Mutating a minibinder against a Thermocladium MoaB/Mog protein

The target was the MoaB/Mog domain-containing protein from Thermocladium.

Target sequence: MFKPSHESPRVEPVFGILIISDSRFRQYLNEGNYGDESGSAAMELLHGVGRTYNPVLVPNNPDSIRGAIATLQSMGANVIITIGGTGVGKRDITVDVVGKLCDKRVDGFGEAFRRLSEAELGPHAFMSRACACVVGDSIIFCLPGSPGAVKLAINSLIKPVILHLLGELIR

Starting binder sequence: MSEEEKAEKRKLITDISVMAIFPAFWTGDKEKKERYRNILKKMVEYDDDLTLVTLEELREIKSKLEAD

The two are predicted to dock like this:
């Protein structure tokens, strides 16, 4: 089991949360609100871990996803959590868009996430393309849209390691 | 309208949409939220029918958002 050393630089997390959903985006445009269970769950779980911007919502559009990521980075987000678009459907483009931006894949995240997901989903766990990528000075975690998937990823994988991971990014 | 013009309109629509998304979700001012939501609704409308807006109009909208 690996542990942070006192020699690693301390980097404070700044979280961006990006929700990607055509249906929620249409609901927001039509009604002025949308169902934000997963974004709210992320906010709650990251409280006290680091500065966390309120969630933003974009449609399943490559330029919107790229633009939102770039904007979050320009605002200082060094951890970006995307929610939605990790399946195998035609509209599930988040992993493909982030993959084209990706400087380094963090393959162990997706592997661990799917392994942990098997407890609830059984074999359906392999249908998720959840992943993590280093993009510039940020780490991006791409998560499925459900609140359960978000809670699993944040509590079991991201929170336990994020300070050490950020320190490793800048060594 | 040329394919180049269509592409430029779509890029501007996306740029405007990304610029409006952040204040739409981050401001605490309800009137500003509603204004940004209306901009987003217009951008969806224009993306569905690019003839509803000119390049000059889109550039003006973007410039005004940059001044915010």
């Amino acid at each position: 089991m690996f542990k942070p050393s006192h020699e690693s630089p301390r980097v404070e997390p700044v979280f961006g949360i990006l929700i990607i959903s055509d249906s929620r985006f249409r609901q927001y445009l039509n009604e002025g609100n949308y169902g934000d269970e997963s974004g709210s769950a992320a906010m709650e779980l990251l409280h006290g871990v680091g500065r966390t911007y309120n969630p933003v919502l974009v449609p399943n559009n490559p330029d919107s996803i790229r633009g939102a990521i770039a904007t979050l980075q320009s605002m200082g987000a060094n951890v970006i959590i995307t929610i939605g678009g990790t399946g195998v459907g035609k509209r599930d483009i988040t992993v493909d868009v982030v993959g084209k931006l990706c400087d380094k894949r963090v393959d162990g995240f997706g592997e661990a996430f799917r392994r942990l997901s098997e407890a609830e989903l059984g074999p359906h766990a392999f249908m998720s393309r959840a992943c993590a990528c280093v993009v510039g000075d940020s780490i991006i975690f791409c998560l499925p849209g459900s609140p359960g998937a978000v809670k699993l990823a944040i509590n079991s994988l991201i929170k336990p390691v994020i300070l050490h991971l950020l320190g490793e990014l800048i060594r | 309208m040329s394919e180049e013009e269509k592409a430029e309109k779509r890029k501007l629509i996306t740029d405007i949409s990304v610029m409006a998304i952040f204040p739409a979700f981050w401001t605490g001012d309800k009137e500003k939220k509603e204004r940004y939501r209306n901009i987003l609704k217009k951008m969806v409308e224009y993306d569905d029918d690019l003839t509803l807006v000119t390049l000059e109009e889109l550039r003006e909208i973007k410039s005004k958002l940059e001044a915010d």

Nothing here was measured at the bench, and every structure and outcome came from computational prediction.

We began with F25H, in the binder's first helix, and the mutant was a poorer predicted binder than the starting design. Phenylalanine had packed against target Y28, Y34, V56 and L57. Histidine kept V56 and L57 but left the tyrosines. New hydrogen bonds, from histidine to the target's L57 backbone and from the binder's A24 backbone to target Y28, apparently did not compensate.

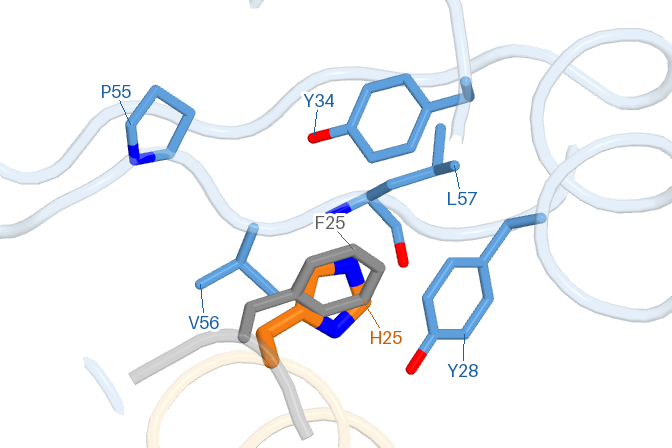
F25H beside target Y28, Y34, V56 and L57, with the old side chain in gray, the new one in orange and target residues in blue. The close-ups each come from a single predicted structure, whose polar contacts are dashed; some don't hold up in repeat predictions, and the text doesn't count them.

V18I, earlier in that helix, gave a better predicted binder. Valine had rested on target G67, and isoleucine also reached S64. Glycine has no side chain and leaves a hollow in a helix surface, which the extra carbon probably helped cover. This mutant became the working design.

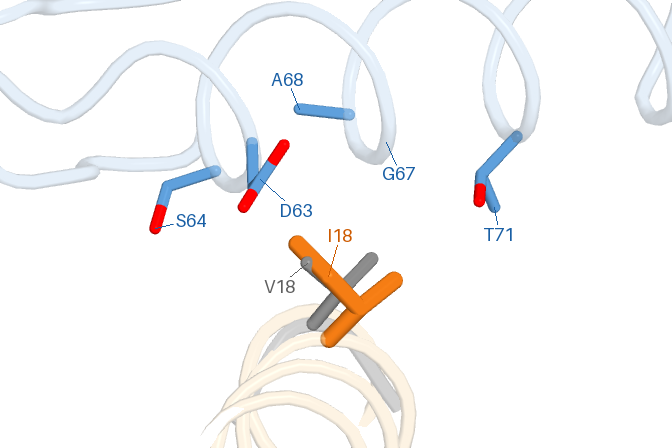
V18I near target S64 and G67.

R37A, in the binder's second helix, made a far poorer predicted binder. Arginine had lain against target Y28, L29 and G32 and donated a hydrogen bond to the L29 backbone, near the end of a target helix. Alanine only grazed Y28 and L29, so both the packing and that bond were lost, although the binder's A24 backbone gained a bond to Y28.

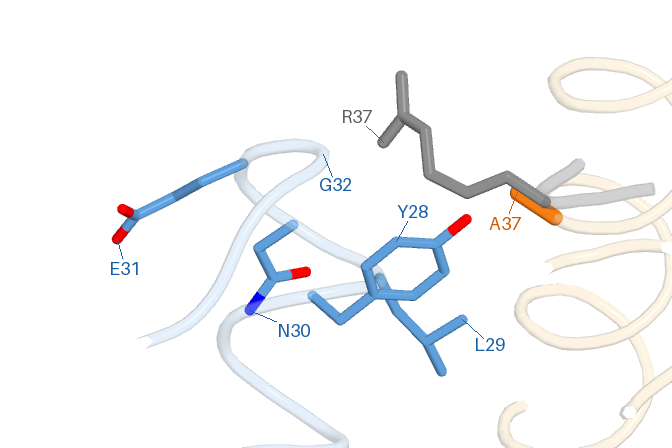
R37A near target Y28, L29 and G32.

With F22Y, in the first helix, we got a much poorer predicted binder. Phenylalanine had sat among target V56, A68, T71 and L72, whereas tyrosine touched only V56 and T71. The added hydroxyl likely fitted badly in this mostly nonpolar pocket and displaced the ring.

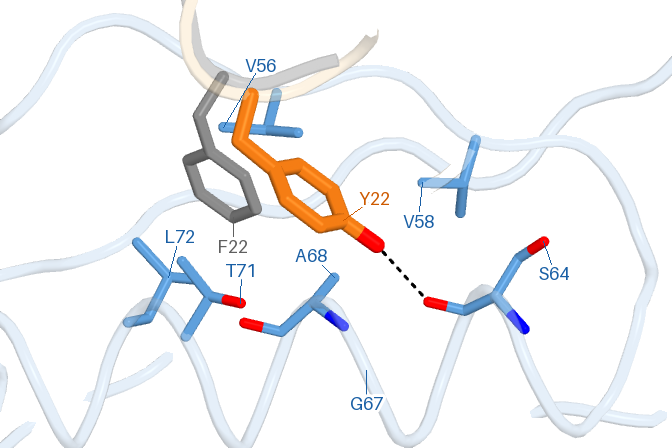
F22Y among target V56, A68, T71 and L72.

L40T, in the second helix, was a comparable predicted binder. Threonine kept leucine's contact with target L29 and added the target's F25. A smaller, partly polar side chain seemed tolerable here, but the working design kept leucine.

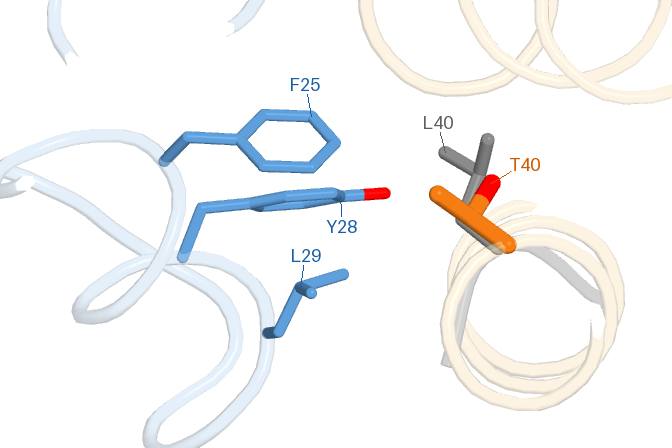
L40T beside target F25 and L29.

R37E and L40I together produced a far poorer predicted binder. Glutamate packed on and hydrogen-bonded to target Y28 but lost L29 and G32. Isoleucine touched target L29 and F25, binder I21 also reached that phenylalanine, and binder K41 took up a bond to the L29 backbone. Given the alanine result, losing arginine was the likelier cause, though the two mutations were not separated.

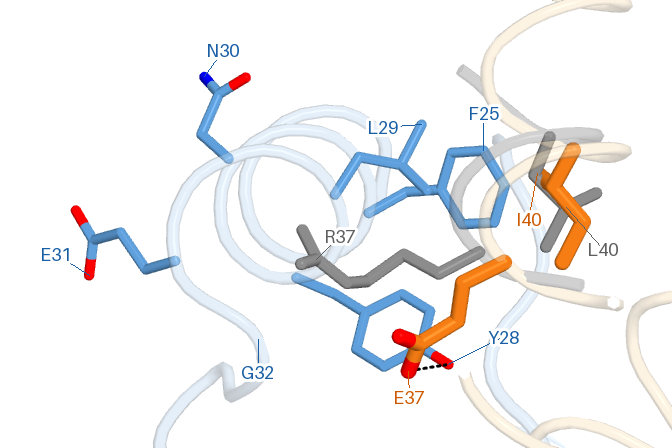
R37E and L40I near target F25, Y28, L29 and G32.

L40E on its own was a much poorer predicted binder. Glutamate still touched target L29, while binder I21 lost target V58. Unlike threonine, glutamate carries a full charge, which is probably costly to bury against a leucine.

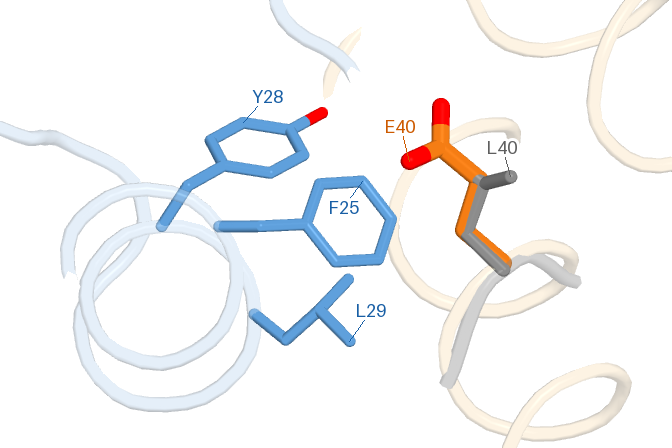
L40E beside target L29.

T51S, in a binder loop, left the design an essentially equal predicted binder. Neither residue made steady contact with the target, consistent with a mild change outside the interface. It was not carried forward.

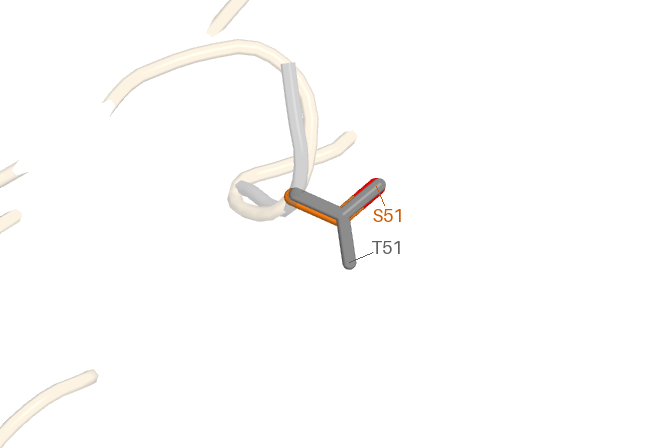
T51S, with no target residue near enough to be drawn.

The binder's F25W mutant was a far poorer predicted binder. Tryptophan kept target Y28, Y34 and L57 but lost V56. Its neighbours shifted too, with binder F22 gaining target M75 and binder W26 losing L72. The larger ring may have disturbed how the first helix sat.

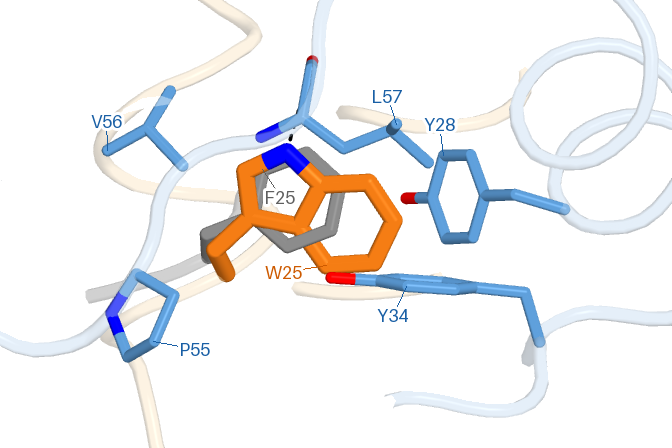
F25W near target Y28, Y34, V56 and L57.

I18Q yielded a poorer predicted binder. Glutamine gave up isoleucine's packing on target S64 and G67 for a hydrogen bond to the D63 backbone. Together with the valine result, this suggested that nonpolar coverage mattered more here than a polar link.

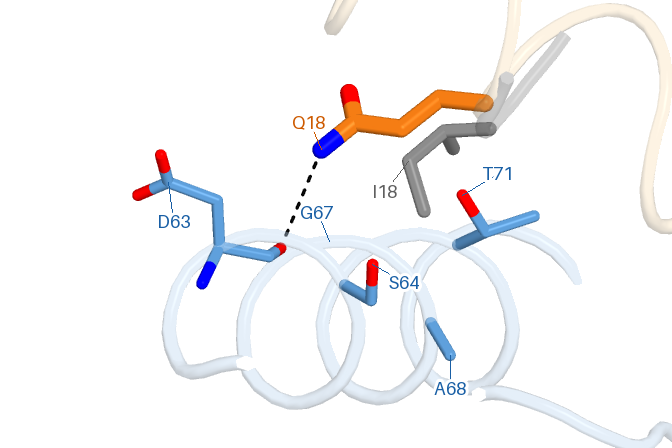
I18Q near target D63, S64 and G67.

I21A and F25A, both in the binder's first helix, made a better predicted binder. Isoleucine had packed on target V58, and A21 merely brushed V56 and L57. A25 kept only V56 from the ring's former partners. The lost contacts did not explain a gain, though less bulk may have let the helix settle more comfortably. Neither mutation could be credited alone, and both entered the working design.

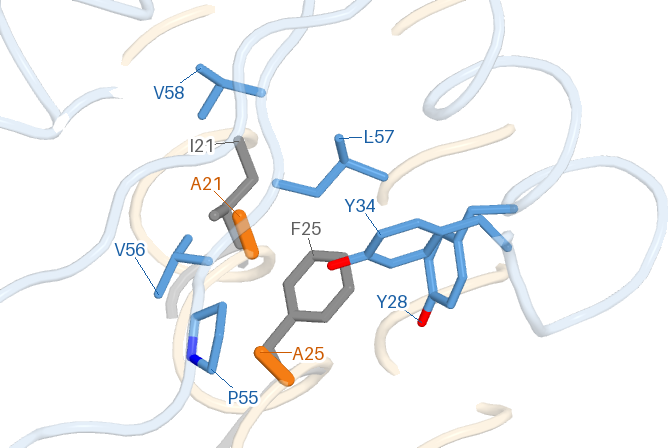
I21A and F25A near target Y28, Y34, V56, L57 and V58.

R37M was a much poorer predicted binder. Methionine packed on target Y28 and L29 but lost G32 and could not donate the hydrogen bond to the L29 backbone. A long, flexible side chain was evidently not enough.

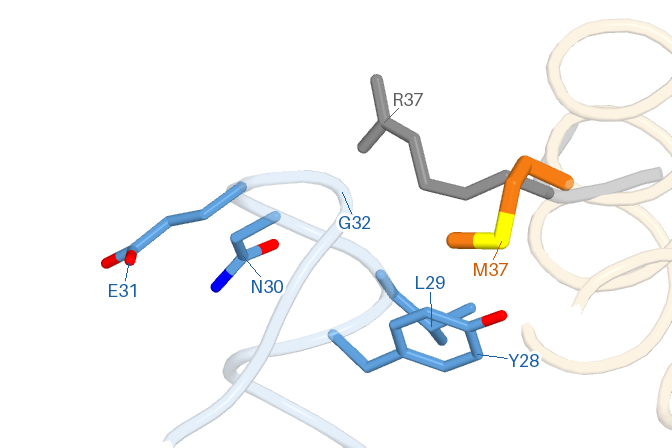
R37M near target Y28, L29 and G32.

Combining F22Y with R37S gave a far poorer predicted binder. The mutant could not be placed reliably on the target, so its contacts could not be read. It altered both the ring in the target's V56 pocket and the arginine bonded to L29, and each position had already proved sensitive alone.

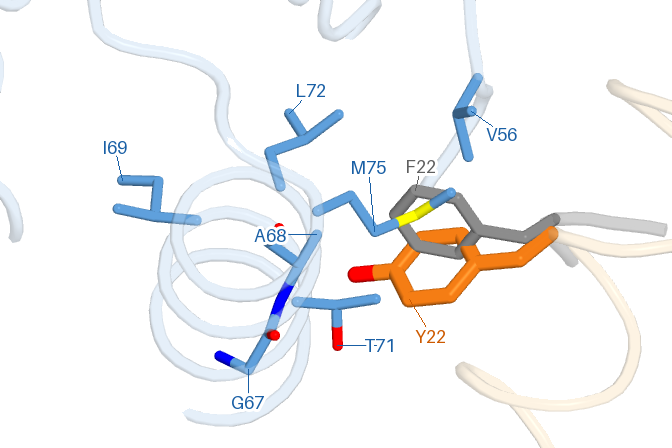
F22Y near target V56, A68, T71 and L72, with the mutant laid onto the earlier design's pose.

K33Y, in the second helix, was a much poorer predicted binder. Lysine had only skimmed target Y28, and the mutant's position on the target was uncertain. So faint an original contact did not explain so large a loss.

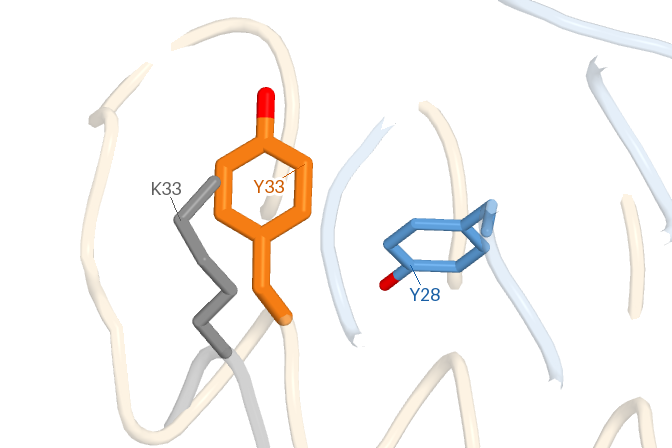
K33Y beside target Y28.

With L40P, the design became a far poorer predicted binder. Leucine had rested on target L29, and no dependable arrangement emerged with proline. Proline lacks the backbone hydrogen that a helix needs, so it may have distorted the helix carrying binder R37, K41 and V44.

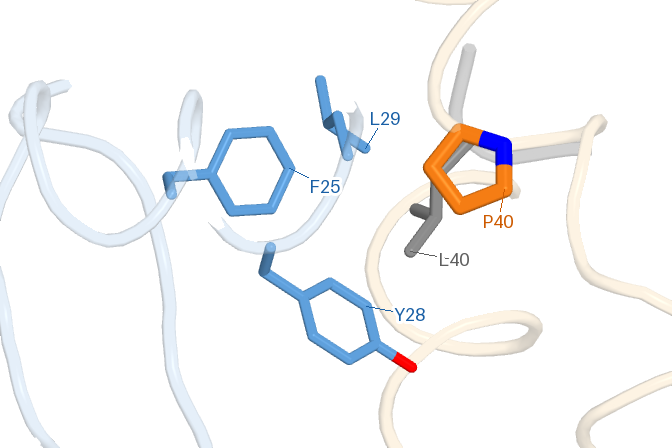
L40P near target F25, Y28 and L29.

R37F turned out to be a much poorer predicted binder. Phenylalanine packed on target Y28, L29 and G32, just as arginine had, but made no hydrogen bond to the L29 backbone. This was the clearest sign that arginine's charged, hydrogen-donating tip mattered beyond its packing.

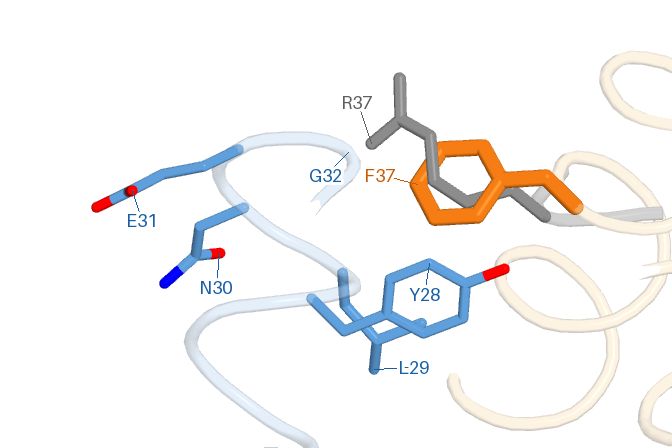
R37F against target Y28, L29 and G32.

A20L with W26F, both in the first helix, gave a poorer predicted binder. Position 20 had no steady target contact before or after. Tryptophan had packed on target Y53, N54, V56 and M75 and bonded to the N54 backbone, while phenylalanine held none of these. The binder shifted, with A25 leaving target V56, L40 gaining target F25 and Y28, and V44 also reaching that F25. Losing the hydrogen-bond donor was a plausible cause, but the leucine could have contributed.

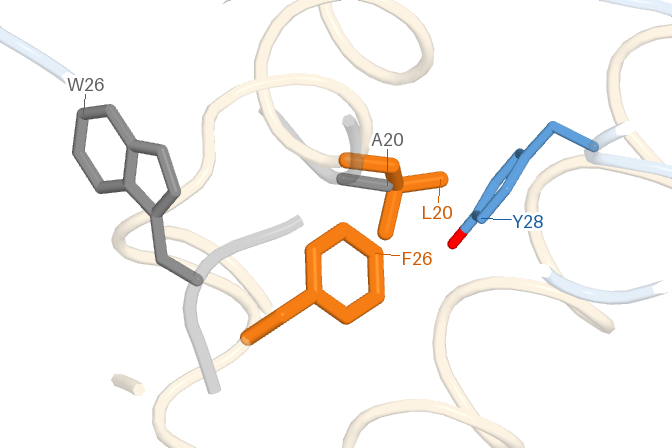
A20L and W26F with target Y28, the old binder laid onto the new pose.

W26Q was a better predicted binder. Glutamine let go of target V56 and M75 but kept the packing on Y53 and N54 and the hydrogen bond to the N54 backbone. The binder's A25 backbone also gained a bond to N54. Glutamine, like tryptophan and unlike phenylalanine, can donate a hydrogen bond, and its slimmer shape may have let the backbone approach. It joined the working design.

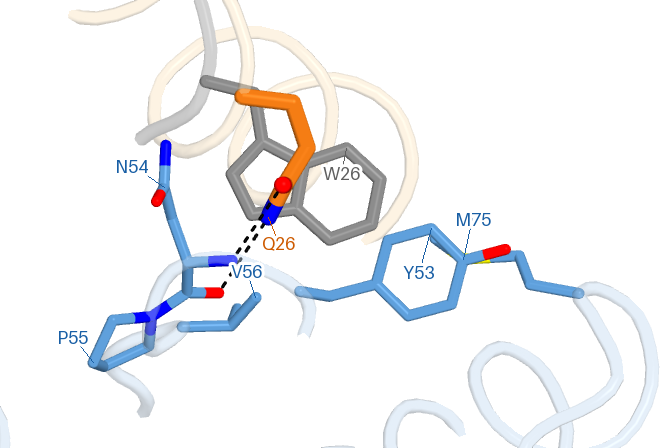
W26Q near target Y53, N54, V56 and M75.

That design was the best overall. It carried V18I, I21A, F25A and W26Q and was a far better predicted binder than the start, with a confidently modelled interface.

Final binder sequence: MSEEEKAEKRKLITDISIMAAFPAAQTGDKEKKERYRNILKKMVEYDDDLTLVTLEELREIKSKLEAD

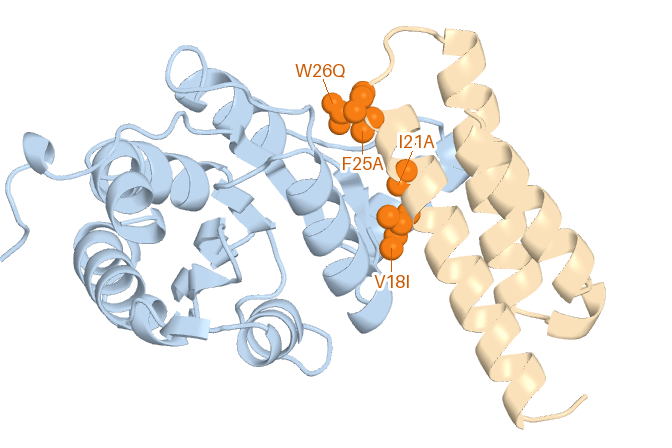
The final complex, with the target in pale blue, the binder in pale orange and side chains that differ from the start as orange spheres.

So what did this target want? Along the binder's first helix, the predictions favored isoleucine at 18 over target S64 and G67, and phenylalanine at 22 among target V56, A68, T71, L72 and M75. They preferred alanines at 21 and 25, tested only as a pair, and a slim hydrogen-bond donor at 26 facing the target's N54 backbone. Binder T14 rested on target D63 but was never varied.

Along the second helix, the predictions favored arginine at 37, bonded to the target's L29 backbone, over every replacement tried. Binder L40, K41 and V44 packed around that same leucine, and position 40 accepted threonine as well. In the binder, they argued against glutamine at 18, tyrosine at 22 or 33, histidine or tryptophan at 25, and glutamate or proline at 40.